The target, a DUF397 domain-containing protein from Nocardia: MSEAQISGETSWFKSSFSRDAATCVEVRFTRTTVLIRDSKYFHNPANPPAAQPIITIPIESWTRFLDLVLGQDVSAPGLPAVRVHPDGGATLTAENGTALTYTPAEWVAYTSGVRVGEFAAA

The starting design, a 63-residue minibinder: NLERMLRIVEMLLRIVQYLFRRALREGNDELADFLQRLIRMLARMKYELERQIERERRRQRAQ

Predicted complex (target, then binder):
């Protein structure tokens, strides 16, 4: 019987425009999904790793989400909502209520990476 | 010729993306990470070529 240890995913990666790995948008690809997290979650060592907020997007919807992030689409059912704050930061909110909030520097670095194709779907 | 270079980069990107999806199916996470880095590099190359082609088109329209 095979072991249940087979994975099929990338490491977490960030925009090349992010200067600080501890404060960034991080993304991971699997065969069927894209996962998004906030590296700031680990700044508080009391935060349990199993409770980390992670937004999951089906891989076939990822390109539409990136268009939404770049302001080239206003809404798409089934995708996280993107709210850009007056200061230039952003909050992502999944349909299940999971939310990730990013500072202006984090969001600018992420969107710059999106714009040059670093997060394109495979 | 910029357009020929773009077509070559696009072809390479398709090949590497296929290998990346295969690495994920096979659970070869180390290879998947390497191929993802290569995909990001090729994607940036494609972006830069597209920008150069658009600059050439603007220059030609201004003449």
């Amino acid at each position: 019987m095979s072991e249940a240890q087979i994975s099929g995913e990338t490491s977490w990666f960030k925009s090349s425009f992010s200067r600080d790995a501890a404060t960034c948008v991080e993304v991971r690809f699997t065969r069927t999904t894209v996962l998004i997290r906030d590296s700031k979650y680990f700044h508080n060592p009391a935060n349990p790793p199993a409770a980390q907020p992670i937004i999951t997007i089906p891989i076939e919807s990822w390109t539409r989400f990136l268009d939404l992030v770049l302001g080239q689409d206003v809404s798409a059912p089934g995708l996280p909502a993107v709210r850009v704050h007056p200061d230039g930061g952003a909050t992502l909110t999944a349909e299940n209520g999971t939310a990730l909030t990013y500072t202006p520097a984090e969001w600018v670095a992420y969107t710059s990476g999106v714009r040059v194709g670093e997060f394109a779907a495979a | 010729n910029l357009e020929r270079m773009l077509r070559i980069v696009e072809m390479l990107l398709r090949i590497v993306q296929y290998l990346f999806r295969r690495a994920l199916r096979e659970g070869n996470d180390e290879l998947a990470d390497f191929l993802q880095r290569l995909i990001r590099m090729l994607a940036r190359m494609k972006y830069e070529l597209e920008r150069q082609i658009e600059r050439e088109r603007r220059r030609q329209r201004a003449q």

The site was mostly loop: the target's S7 to S16, its F29 to R31, and its C-terminal stretch from R115 to A122. The binder's first helix lay against the target's G8 to T10, F29, R31 and A122, while the second ran from the target's E9 past F13 to R115 and V116. All structures and binding outcomes described here were computed, not measured.

The first design was Q36Y+R40F, both in the binder's second helix. Q36 had rested on the target's T10, F13 and F29, and R40 on its F13 and E118. The pair ranked worse. Y36 hydrogen-bonded to the E118 backbone but left T10, and F40 lost F13. The rings may have been too bulky, though their effects could not be separated.

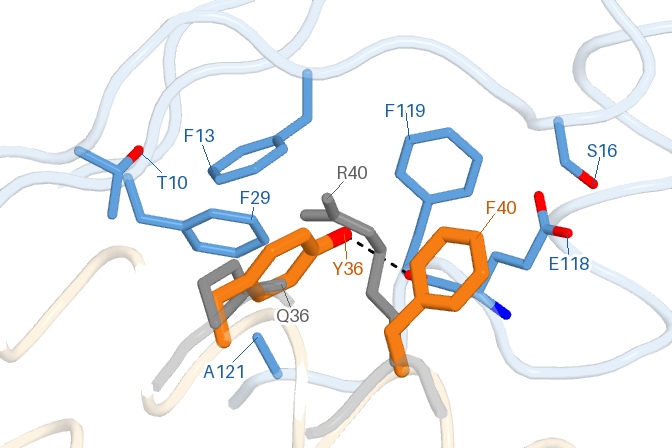
Q36Y+R40F near the target's T10, F13, F29 and E118, with old side chains gray, new ones orange and target residues blue. Here and below, any dashes link polar atoms that lie close in one sampled model; the text follows the consensus of the predictions, so the two can differ.

D33Q changed an aspartate that touched the target's T10 and S11 and hydrogen-bonded to both the backbone and side chain of S11. Predicted affinity decreased. Glutamine kept the hydrogen bonds but lost the close fit against the loop, suggesting that its extra length or missing charge mattered.

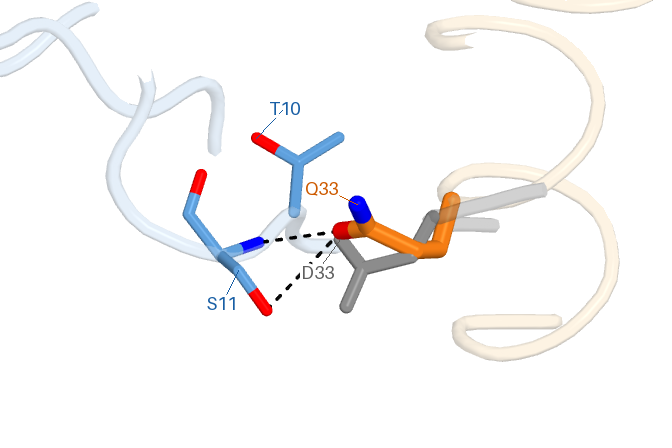
D33Q beside the target's T10 and S11.

Next came Q36R+R44E. Q36 sat on the target's T10, F13 and F29, while R44 touched V116 and formed a salt bridge with E118. The design ranked far worse, and the model could not place it reliably. A positive charge against phenylalanines and an acid facing E118 were both plausible causes.

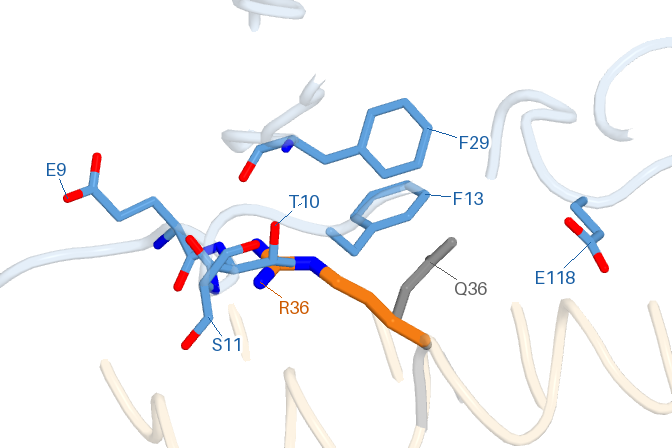
Q36R, laid onto the earlier pose, near the target's T10, F13, F29 and E118.

R44Y put an aromatic ring in place of the arginine that met the target's V116 and E118. The predicted effect was negative. Tyrosine made no lasting contact with the target, so the salt bridge was apparently given up for nothing in return.

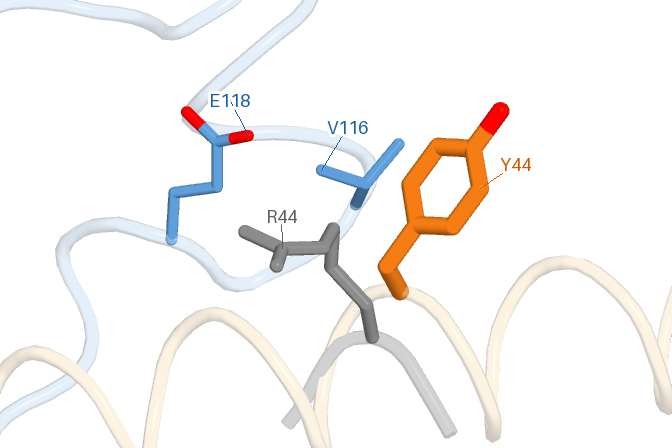
R44Y with the target's V116 and E118.

L24T+D33S shortened a side chain on each helix. L24 had lain against the target's G8, E9 and R31, and D33 had held S11. By the model, this design was far less likely to bind, and its position was uncertain. Lost nonpolar surface, lost hydrogen bonds or both could have been responsible.

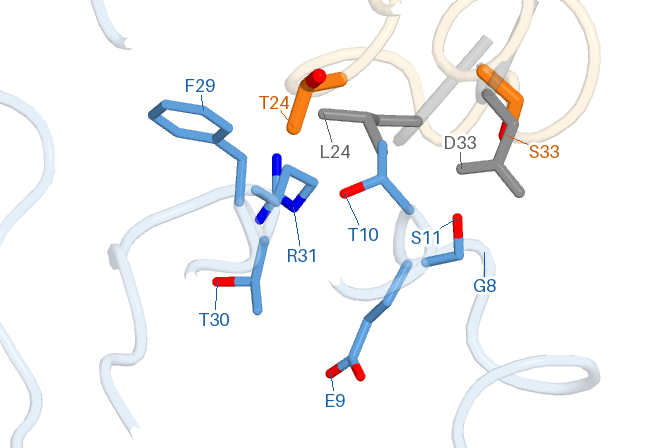
L24T+D33S near the target's G8 to S11 and F29 to R31.

F20R replaced the first-helix phenylalanine that touched the target's T10, F29 and A122. It ranked worse. Arginine stayed on F29 and hydrogen-bonded to the backbone of A120 and A121, but it left T10, and the binder's R44 lost its salt bridge. The new polar contacts probably did not make up for the ring.

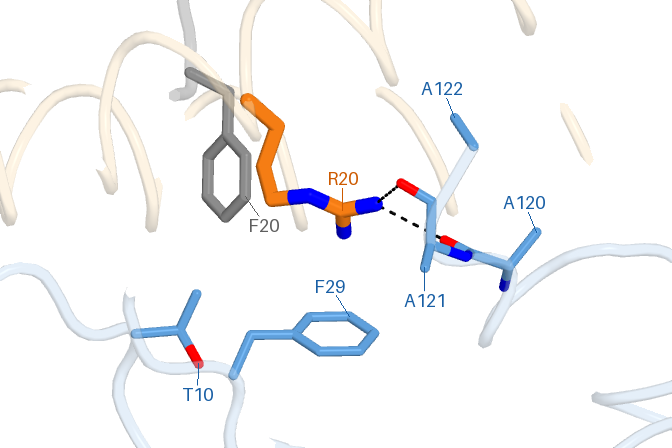
F20R among the target's T10, F29 and A120 to A122.

D33N exchanged the acid on the target's T10 and S11 for an amide of nearly the same shape. The swap was predicted to impair binding. Asparagine kept the same contacts, so these did not explain the result. Perhaps the charged carboxylate was simply the stronger hydrogen-bond acceptor.

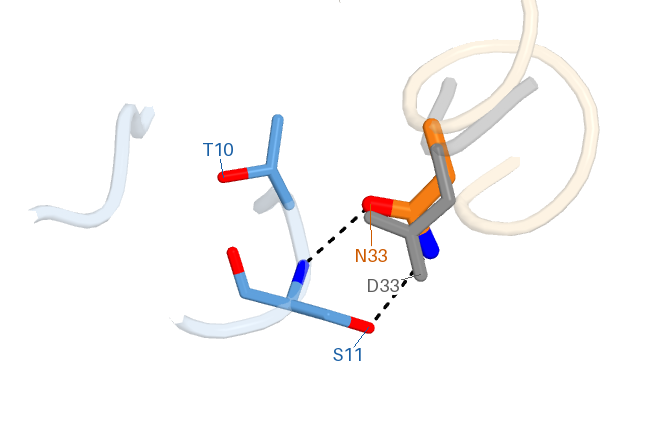
D33N at the target's T10 and S11.

R44F returned to the arginine that touched the target's V116 and paired with E118. Predicted affinity fell. Like tyrosine, phenylalanine found no stable partner, which suggested that this position depended on arginine's reach and positive charge.

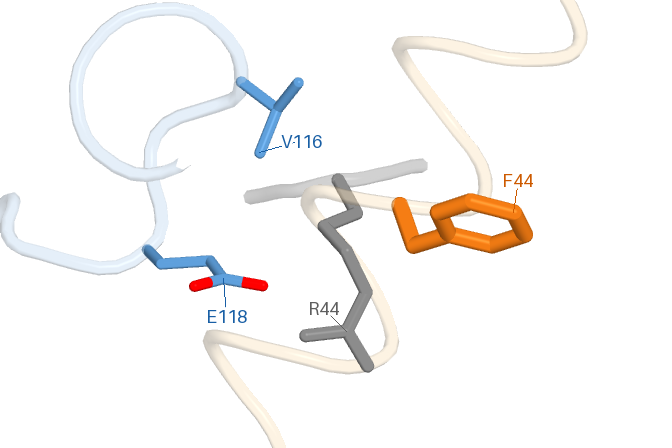
R44F near the target's V116 and E118.

L24H introduced a polar ring where leucine met the target's G8, E9 and R31. The predicted effect was strongly negative. No dependable binding position emerged, leaving no contacts to interpret, but histidine may have been too polar or the wrong shape.

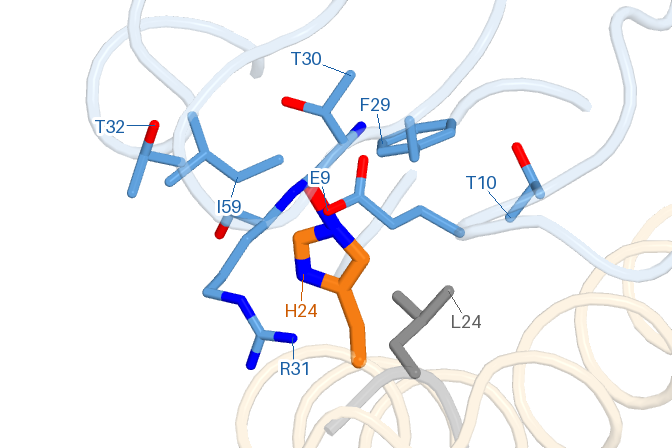
L24H near the target's E9, T10 and F29 to T32.

L24Y placed a larger ring at the same spot by the target's G8, E9 and R31. It ranked far worse, again without a trustworthy placement. There may have been too little room for tyrosine between the target's loop and the segment around F29.

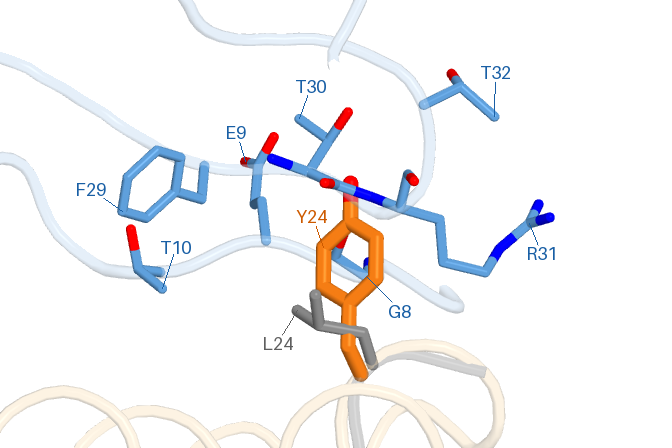
L24Y, laid onto the earlier pose, between the target's G8 to T10 and F29 to T32.

D33L+R40H altered the aspartate bonded to the target's S11 and the arginine lying on F13 and E118. Predicted affinity decreased sharply. The binder shifted, L33 only grazed T10 and S11, and H40 kept E118 but lost F13. Leucine's side chain cannot hydrogen-bond, a likely cost here, although histidine may have contributed too.

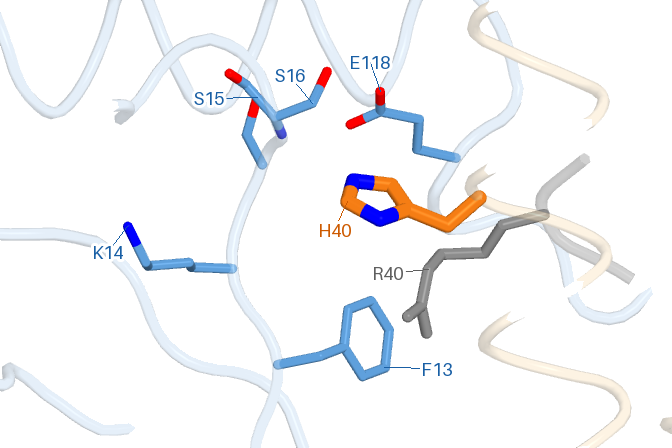
R40H near the target's F13 to S16 and E118.

L24F tried a purely nonpolar ring in place of the leucine on the target's G8, E9 and R31. The model judged it far less likely to bind. Yet phenylalanine kept those neighbours and also reached T10, F29, T30, I59 and A122, so the broader contact did not account for the outcome. Fitting the ring may have disturbed the rest of the interface, where the binder's Q36 left T10 and its R25 left R31.

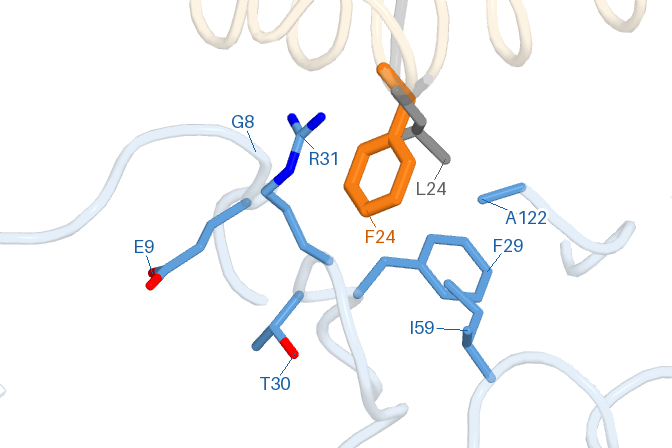
L24F, with the old binder laid onto the new pose, near the target's G8, E9, F29 to R31, I59 and A122.

In D29E+R40Q, the original aspartate had touched the target's E9 and hydrogen-bonded to its backbone, and the arginine had rested on F13 and E118. The design ranked about the same and was not kept. E29 lay against G8 and E9 without that hydrogen bond, while Q40 retained its neighbours and hydrogen-bonded to E118 and the K14 backbone. Either both swaps were tolerated or their effects cancelled.

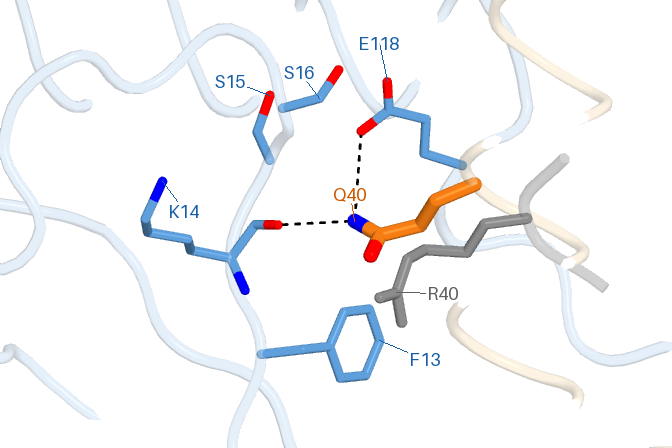
R40Q beside the target's F13 to S16 and E118.

F20N put a small amide where the ring had met the target's T10, F29 and A122. It was predicted to weaken binding. The binder moved, and asparagine offered only a hydrogen bond to the A121 backbone. As with arginine, a polar group seemed a poor substitute for nonpolar contact here.

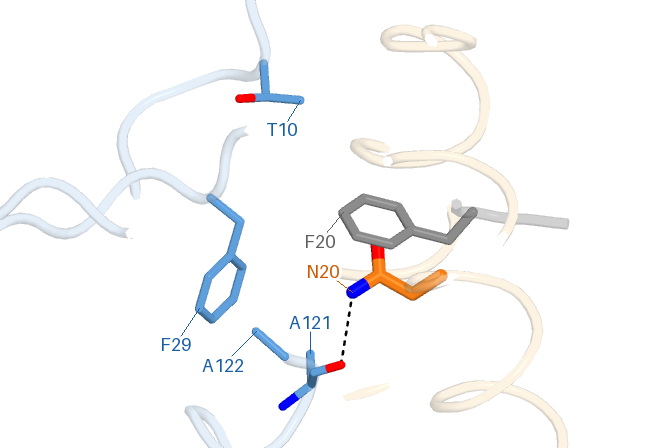
F20N with the target's T10, F29, A121 and A122.

Q36L exchanged the glutamine on the target's T10, F13 and F29 for leucine. Predicted affinity increased, and this design became the current lead. Leucine kept the same neighbours, and the binder's F20 and I39 now touched the target's A121. A nonpolar side chain of about glutamine's size probably suited the phenylalanines better, since it avoided burying an amide against them.

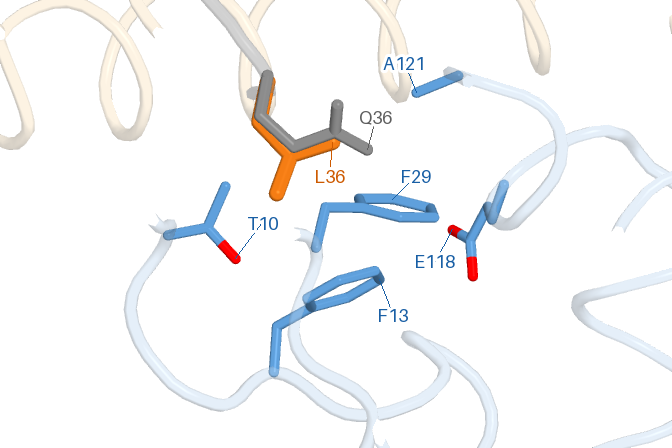
Q36L among the target's T10, F13, F29, E118 and A121.

I39V+K46R was made on the current lead, where I39 touched the target's A121 and K46 had no consistent contact. It ranked better and became the current lead, with Q36L retained. V39 still touched A121, and R46 stayed clear of the target. The binder's Q17 and R21 gained hydrogen bonds to the backbone of A120 and A121, respectively. The smaller valine may have let the target's tail settle closer, but neither swap was tested alone.

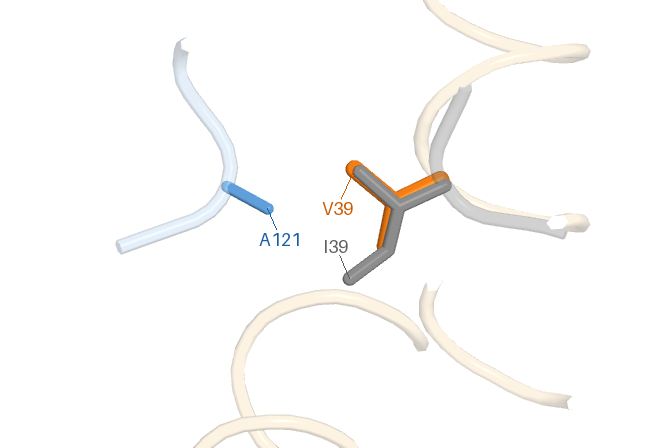
I39V next to the target's A121.

L24Y+Y47N changed opposite ends of the current lead's interface. L24 now lay on the target's G8, E9 and T30, and Y47 on R115 and V116. The pair was predicted to impair binding severely, and the model found no convincing arrangement for it. L24Y alone had done much the same to the starting design, so little could be concluded about Y47N.

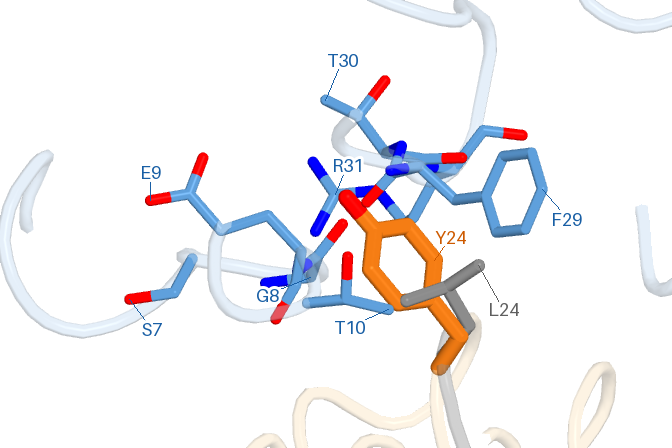
L24Y, laid onto the earlier pose, near the target's S7 to T10 and F29 to R31.

The best design overall carried Q36L+I39V+K46R. It ranked far better than the start and had a confidently predicted interface.

Its sequence: NLERMLRIVEMLLRIVQYLFRRALREGNDELADFLLRLVRMLARMRYELERQIERERRRQRAQ

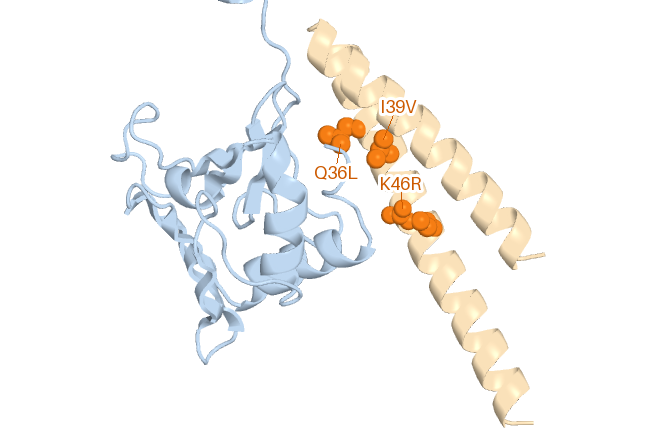
The final complex, with the target pale blue, the binder pale orange and the side chains that differ from the start as orange spheres.

For this target, the predictions favored a well-fitted nonpolar centre flanked by polar contacts. The centre was the binder's F20 and L36, on the target's T10 and F29, with L36 also covering F13. Position 24 favored leucine, against the target's G8, E9 and T30. On the polar side, the model preferred a short acid at binder position 33 for the target's S11, and arginine at 44 for E118. The binder's R40 also paired with E118 in the final design, though glutamine there appeared tolerable alongside D29E.

Around these, the binder's Q17 and R21 held the backbone of the target's tail, D29 held that of G8 and E9, V39 touched A121, and Y47 covered R115 and V116, although no swap isolated their contributions. The predictions argued against rings at binder position 24 above all, and also against polar side chains at 20, aromatics at 44 and even conservative amides at 33. Extra contacts alone were a poor guide, and matching the size and chemistry of each spot appeared to matter more.